Researcher: The target is a gamma-glutamylcyclotransferase family protein from an unclassified Thiomicrorhabdus.

Target sequence: MNLFTYGSLMFPEVWQRVVRGNYASRKAYVSGMRRFAVKDELYPAVVEGKVEDRVDGVLYGGLNESDLMLLDVFEGDQYVRQTVTVTLEGGETTQAEVYVFKAQFRNLLEDRDWDAGQFGLQYLQEFIQREKDNFDLSRID

Starting minibinder: DDERRRRRRRLRRRLERMSPKRLLRVLFFRVQDFRDRRRTEESLKEVREIMDLVRVLLYEKGFDRDYLREIMRIMEEMVEEEFEELF

Predicted complex (target, then binder):
Amino acid sequence: MNLFTYGSLMFPEVWQRVVRGNYASRKAYVSGMRRFAVKDELYPAVVEGKVEDRVDGVLYGGLNESDLMLLDVFEGDQYVRQTVTVTLEGGETTQAEVYVFKAQFRNLLEDRDWDAGQFGLQYLQEFIQREKDNFDLSRID
Amino acid sequence: DDERRRRRRRLRRRLERMSPKRLLRVLFFRVQDFRDRRRTEESLKEVREIMDLVRVLLYEKGFDRDYLREIMRIMEEMVEEEFEELF
């Protein structure tokens, strides 16, 4: 099973915390989708877009079912996996899964693209720390 | 002993209000936190208690049993794998 990633999972520091296996990665893009920043979050989401829209990302190949189950848990309730056609460097196409933002949560999207470079340089460690903090049951309101 | 029972009851009350997917996410991140930090007998007991409660709650909520069995097996391996690495 192939997985197309376009956000935090493109970064090894995040990827390695979720999956147990080792997978080859390749640059790819998907057409007909748009990526948005999510309001008050450090991560993005994609939704269906215009035919000329595209999202650049990273394709991981050969994922086992156990790691897909862990990825589904990591992504949670706001996203659903669906099959799309991705294009690799050189024009080759293949099928992959992608996490798409559910329509009921579209009001949480900001009308701006998510900046992958900025995330990697400035927000990666904060993203990881927020994950740890958000699910710490010892910290009660 | 009474304090332990009260603590577990409070934890269960918080967890039982969560959706099945949120329960799994909570467990996943607690397992990751256990793997990231200095592993102690106390932290192992805590993550195992959460794991047991999540398993019971998902079963009671009618979650898919085959999926539950497999995801819990994976989580258990992740906890045991890291603890065994110490000794």
């Amino acid at each position: 099973m192939n997985l197309f990633t376009y956000g935090s999972l493109m970064f090894p520091e995040v990827w390695q915390r979720v999956v147990r296996g080792n997978y080859a990665s390749r640059k790819a893009y998907v057409s007909g989708m748009r990526r948005f920043a999510v309001k008050d979050e450090l991560y993005p989401a994609v939704v269906e877009g215009k035919v000329e829209d595209r999202v650049d990302g990273v394709l991981y190949g050969g994922l086992n079912e156990s790691d897909l189950m862990l990825l589904d848990v990591f992504e949670g309730d706001q996203y659903v996996r669906q099959t799309v056609t991705v294009t690799l460097e050189g024009g080759e196409t293949t099928q992959a899964e992608v996490y798409v933002f559910k329509a009921q949560f579209r009001n949480l999207l900001e009308d701006r693209d998510w900046d992958a470079g900025q995330f990697g340089l400035q927000y990666l460690q904060e993203f990881i720390q927020r994950e740890k903090d958000n699910f710490d049951l010892s910290r009660i309101d | 002993d009474d304090e332990r029972r009260r603590r577990r009851r409070r934890l269960r009350r918080r967890l039982e209000r969560m959706s099945p997917k949120r329960l799994l996410r909570v467990l996943f991140f607690r397992v990751q936190d256990f793997r990231d930090r200095r592993r102690t007998e106390e932290s192992l007991k805590e993550v195992r208690e959460i794991m047991d409660l999540v398993r019971v709650l998902l079963y009671e909520k009618g979650f898919d049993r085959d999926y539950l069995r497999e995801i819990m097996r994976i989580m258990e391996e992740m906890v045991e794998e890291e603890f065994e690495e110490l000794f």

Modeller: All structures and binding effects here are computed, not measured.

Researcher: The binder's Leu24 rests against the target's Val73. How does L24Q affect the favourability of binding?

Modeller: It is predicted to fall sharply, so the start remains the baseline. Gln24 still reaches Val73, but a polar amide probably suits that greasy surface poorly.

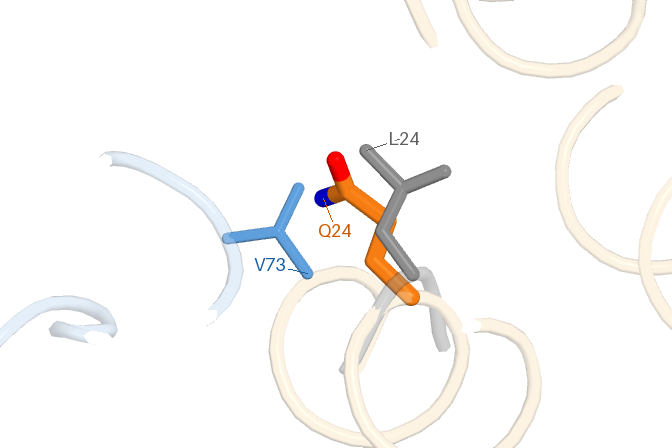
L24Q beside Val73, with the old side chain gray, the new orange and target residues blue. The close-ups each come from a single predicted structure, whose polar contacts are dashed; the text follows the consensus of the predictions, so the two can differ.

Researcher: The binder's Met78 touches target Arg20 and Leu70, while Glu82 has no lasting contact. Would M78Q with E82D compromise the hold?

Modeller: Unlikely; the predicted hold is similar, and neither is kept. Gln78 retains only Arg20 and Asp82 stays free. The binder's Met75 now meets Leu70, perhaps compensating.

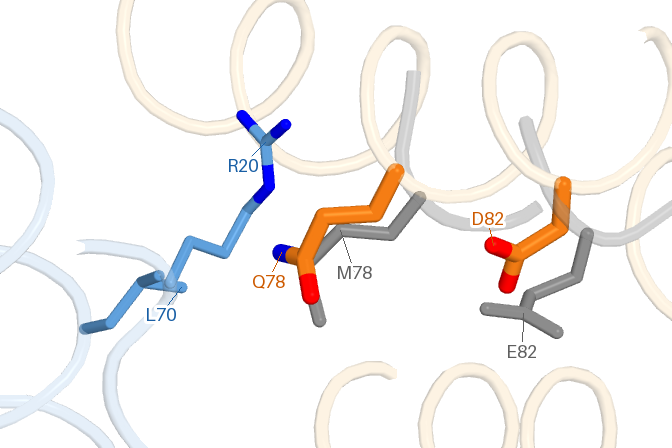
M78Q and E82D, with target Arg20 and Leu70.

Researcher: The binder's Val26 lies against target Phe135 and Leu137. Does V26T make it stick better?

Modeller: No, predicted binding stays roughly level, so valine stays. Threonine keeps both contacts, probably because its branched shape resembles valine's.

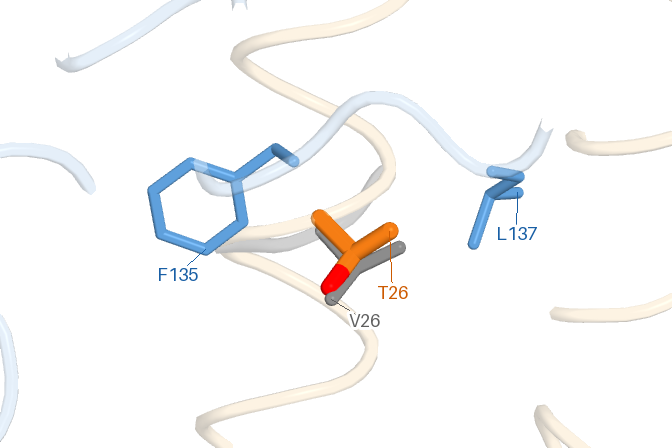
V26T, with target Phe135 and Leu137.

Researcher: The binder's Arg14 hydrogen-bonds to the target's Leu137 backbone and touches Ile140; its Ile71 meets target Met69 and Val73. How do R14K and I71F affect binding?

Modeller: Predicted favourability rises, and both enter the baseline. Lys14 keeps Ile140 but lacks the hydrogen bond here, while Phe71 adds target Leu70. The binder's Arg30 also gains hydrogen bonds to the target backbone at Lys132 and Phe135. The ring may cover the hydrophobic patch better, but neither change can be credited alone.

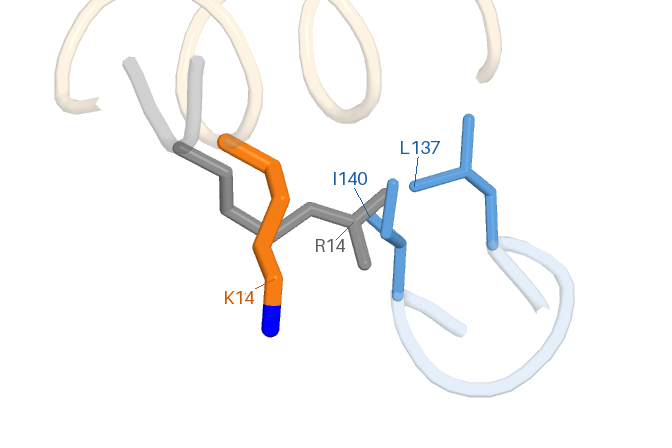
R14K, with target Leu137 and Ile140.

Researcher: The binder's Ile74 sits against target Ser66 and Leu70. Would I74V loosen the hold?

Modeller: Probably not; the modelled hold is much the same, and the baseline stands. Val74 keeps Leu70 and trades Ser66 for Met69, so a smaller hydrophobic residue apparently suffices.

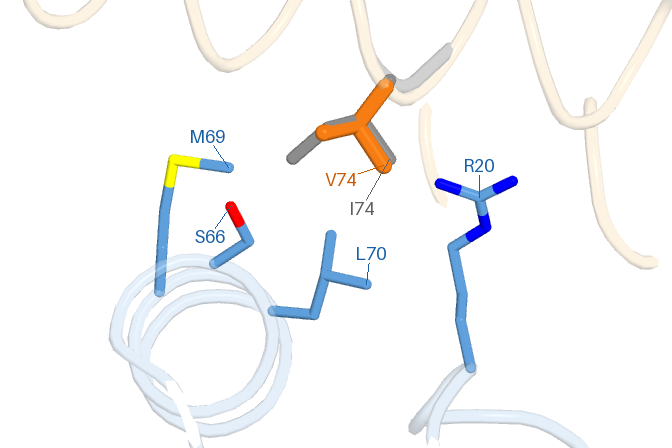
I74V, with target Ser66, Met69 and Leu70.

Researcher: The binder's Arg22 leans on target Phe135. Does R22G improve binding?

Modeller: No, the prediction hardly moves, and arginine stays. Glycine gives up the contact, suggesting it contributes little.

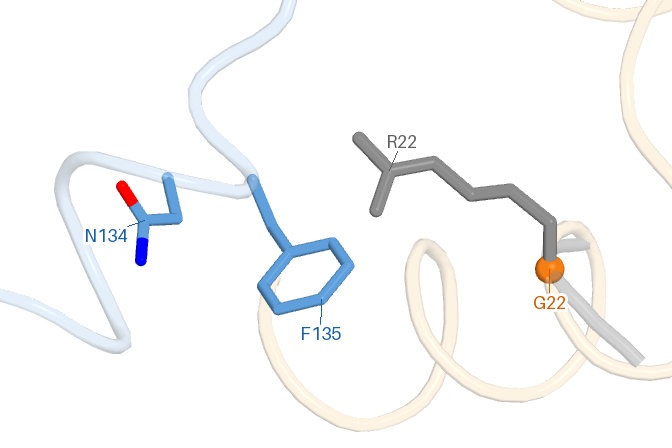
R22G, with target Asn134 and Phe135.

Researcher: The binder's Phe28 nestles among target Val18, Leu70, Val73 and Phe74, and its Asp33 grazes Lys132. What do F28L and D33E do to favourability?

Modeller: It drops in the prediction, so both are discarded. Leu28 reaches only Val73, while Glu33 still just brushes Lys132. Lost hydrophobic packing is the likely cause, though the changes come together.

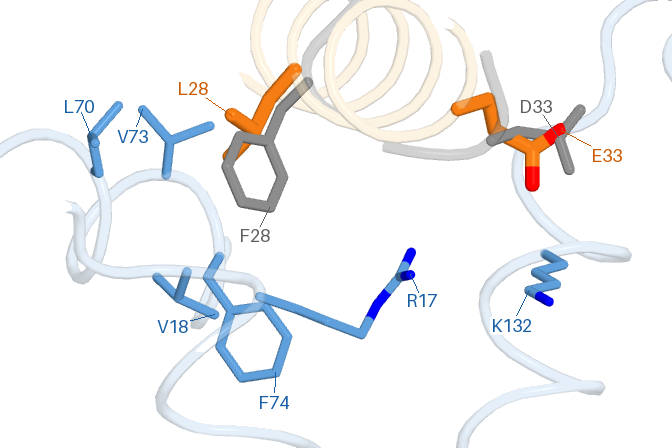
F28L and D33E, with target Val18, Leu70, Val73, Phe74 and Lys132.

Researcher: Besides Arg22 on target Phe135, the binder's Arg30 bonds to the Lys132 and Phe135 backbone and touches Phe135 and Leu137. Would R22F with R30N compromise the hold?

Modeller: Unlikely; it is expected to stay similar, and neither is adopted. Phe22 touches Phe135, and Asn30 keeps only the hydrogen bond to Phe135. Either the lost contacts matter little or the new ring offsets them.

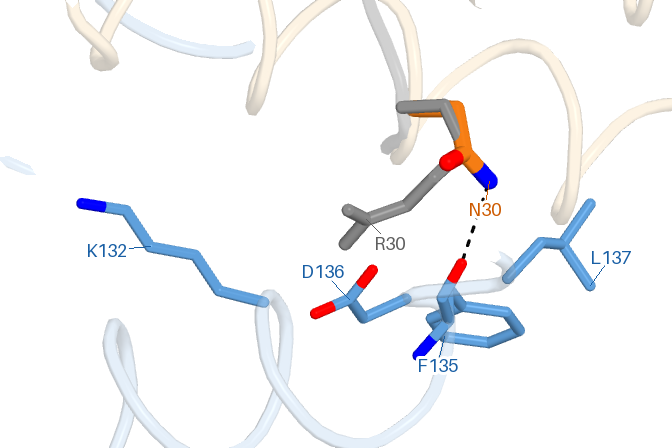
R30N, with target Lys132, Phe135 and Leu137.

Researcher: The binder's Gln32 hydrogen-bonds to the backbone of target Arg17. Does Q32I make it stick better?

Modeller: Yes, predicted binding improves, and Q32I joins the baseline. Ile32 packs against Arg17 instead, and the binder's Asp33 gains a salt bridge with target Lys132. Nonpolar contact with arginine's carbon stretch, along with that bridge, plausibly outweighs the lost bond.

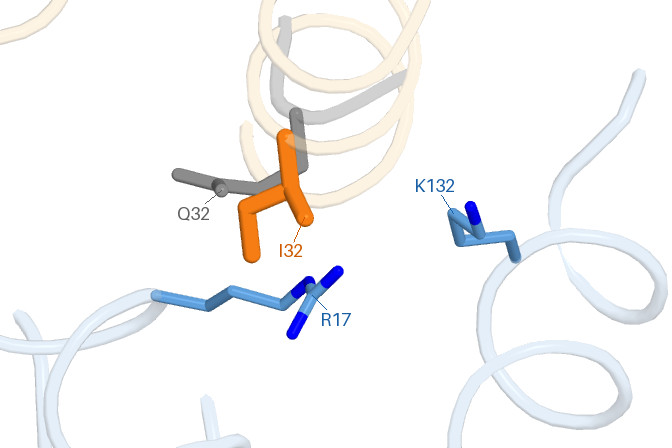
Q32I, with target Arg17 and Lys132.

Researcher: The binder's Leu24 touches target Val73, and its Val26 touches Phe135 and Leu137. How do L24Q and V26T together affect favourability?

Modeller: The computed favourability falls, and the baseline stands. Gln24 keeps Val73, Thr26 loses Phe135, and the binder's Arg30 loses its backbone bonds. Given the earlier single changes, glutamine is the likelier cause.

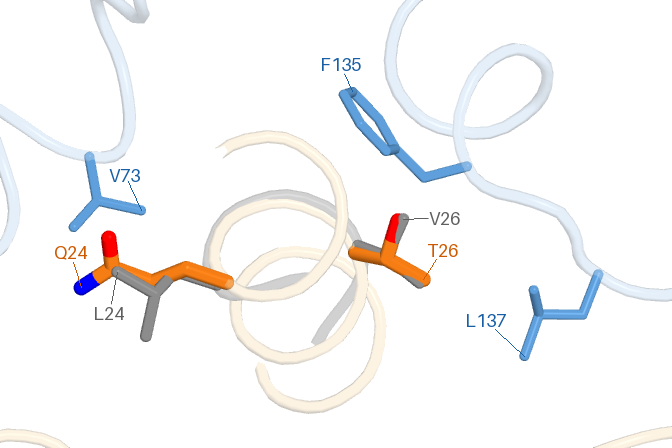
L24Q and V26T, with target Val73, Phe135 and Leu137.

Researcher: With Val26 on target Phe135 and Leu137, and the binder's Glu77 salt-bridged to target Arg20, would V26Y and E77K compromise the hold?

Modeller: Yes, the predicted hold weakens, so neither is kept. Tyr26 retains both neighbours, but Lys77 loses the bridge, and the binder's Arg30 again loses its backbone bonds. Tyrosine's bulk, a positive charge near Arg20, or both could be responsible.

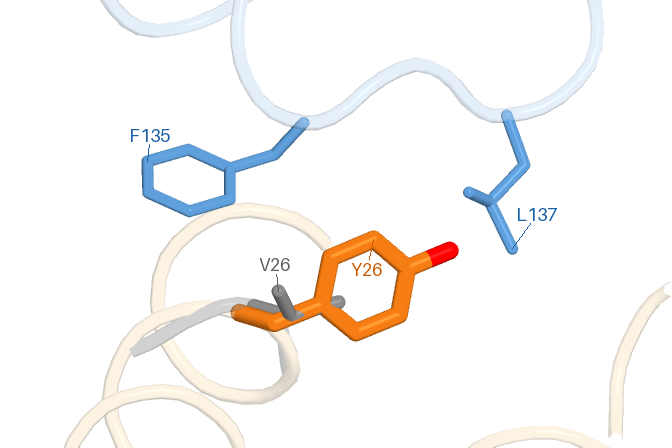
V26Y, with target Phe135 and Leu137.

Researcher: The binder's Ile32 rests on target Arg17, and Val26 on Phe135 and Leu137. Does V26R with I32V improve binding?

Modeller: No, predicted binding is far worse, and both are dropped. Each position keeps its partners, but the binder's Arg30 loses Lys132 and Phe135. A long, charged residue probably fits that hydrophobic spot badly, though Val32 may contribute.

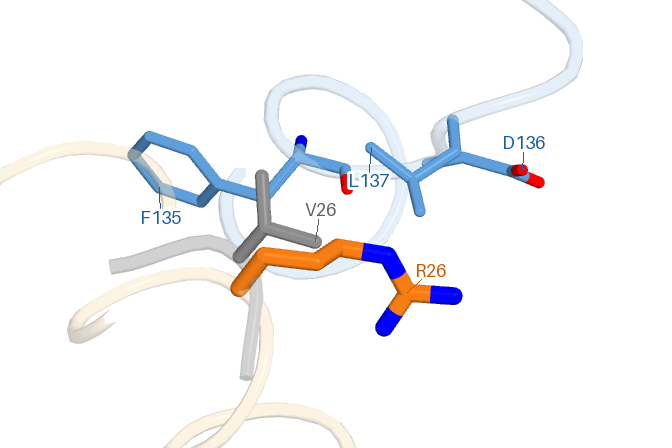
V26R, with target Phe135, Asp136 and Leu137.

Researcher: The binder's Phe29 contacts target Phe74, Glu131 and Phe135. How does F29M affect favourability?

Modeller: It is essentially unaffected in the model, and phenylalanine stays. Met29 keeps those partners and adds Lys132, so a flexible hydrophobic chain seems able to replace the ring.

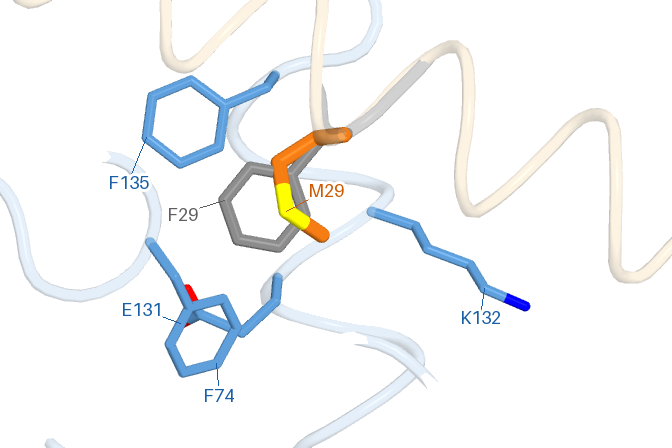
F29M, with target Phe74, Glu131, Lys132 and Phe135.

Researcher: Phe29 has those same partners, and the binder's Asp33 now pairs with target Lys132. Would F29K with D33E loosen the hold?

Modeller: Yes, a looser hold is predicted, so the baseline stands. Lys29 forms a salt bridge with Glu131 and keeps Phe135 but leaves Phe74, while Glu33 loses Lys132. The new bridge apparently cannot repay the combined losses.

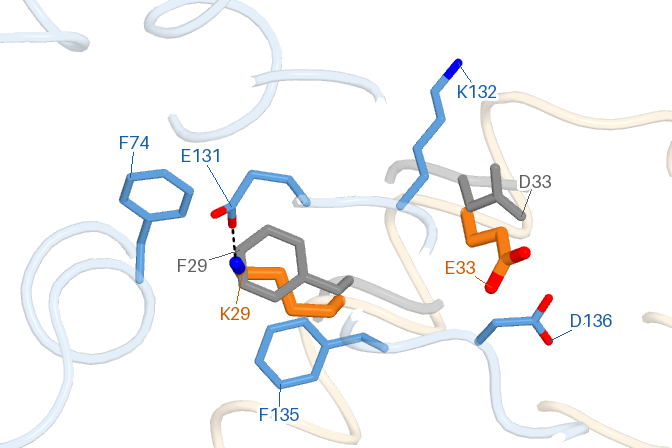
F29K and D33E, with target Phe74, Glu131, Lys132 and Phe135.

Researcher: The binder's Ile32 lies along target Arg17. Does I32R make it stick better?

Modeller: No, modelled binding is much worse, and isoleucine stays. Arg32 bonds to the Arg17 backbone and pairs with target Glu131, but brings positive charge beside Arg17. Repulsion may outweigh those gains, and the binder's Lys21 also loses its bridge to target Asp77.

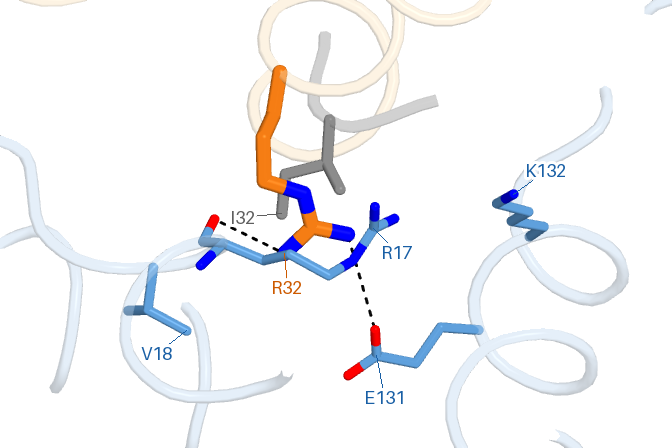
I32R, with target Arg17 and Glu131.

Researcher: The binder's Arg38, in a loop, has no lasting target contact, and its Tyr67 touches target Met69. How do R38G and Y67K affect favourability?

Modeller: The prediction is about level, and neither is kept. Gly38 makes no stable contact and Lys67 only skims Met69, suggesting both positions are peripheral.

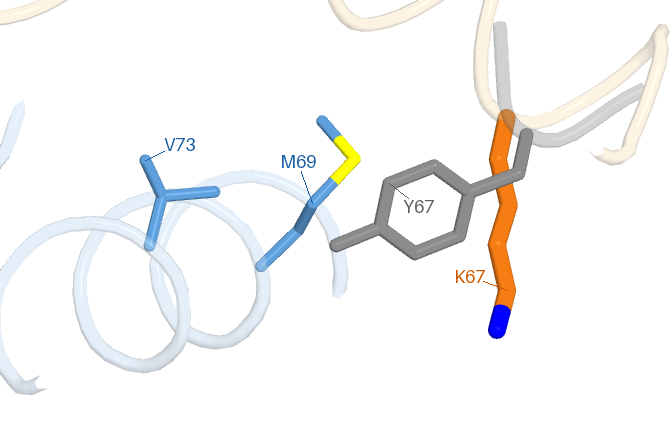
Y67K, with target Met69 and Val73.

Researcher: Which design is best overall?

Modeller: The one carrying R14K, I71F and Q32I, which is predicted to bind far better than the start.

Final sequence: DDERRRRRRRLRRKLERMSPKRLLRVLFFRVIDFRDRRRTEESLKEVREIMDLVRVLLYEKGFDRDYLREFMRIMEEMVEEEFEELF

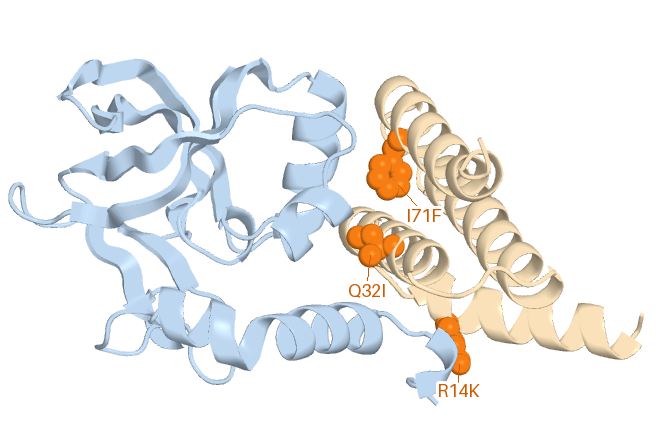
The final complex, with the target pale blue, the binder pale orange and changed side chains as orange spheres.

Researcher: What does this target want from a binder?

Modeller: The predictions favor a hydrophobic core presented by the binder's second and fourth helices. Leu24, Phe28 and Phe71 cover the target patch around Leu70 and Val73. Binder position 29 suits phenylalanine or methionine against target Phe74 and Phe135, and position 26 a small branched residue against Phe135 and Leu137. At position 32, isoleucine is favored against target Arg17.

Around that core, the best model pairs the binder's Asp33 and Asp36 with target Lys132, Glu77 and Glu81 with Arg20, and Lys21 with Asp77. Binder positions 22, 38, 67 and 74 appear more forgiving.

The predictions argue against glutamine at 24 and arginine at 32. Less certainly, since these come in pairs with other changes, they disfavor shrinking Phe28, bulk or charge at 26, and lysine at 29 or 77.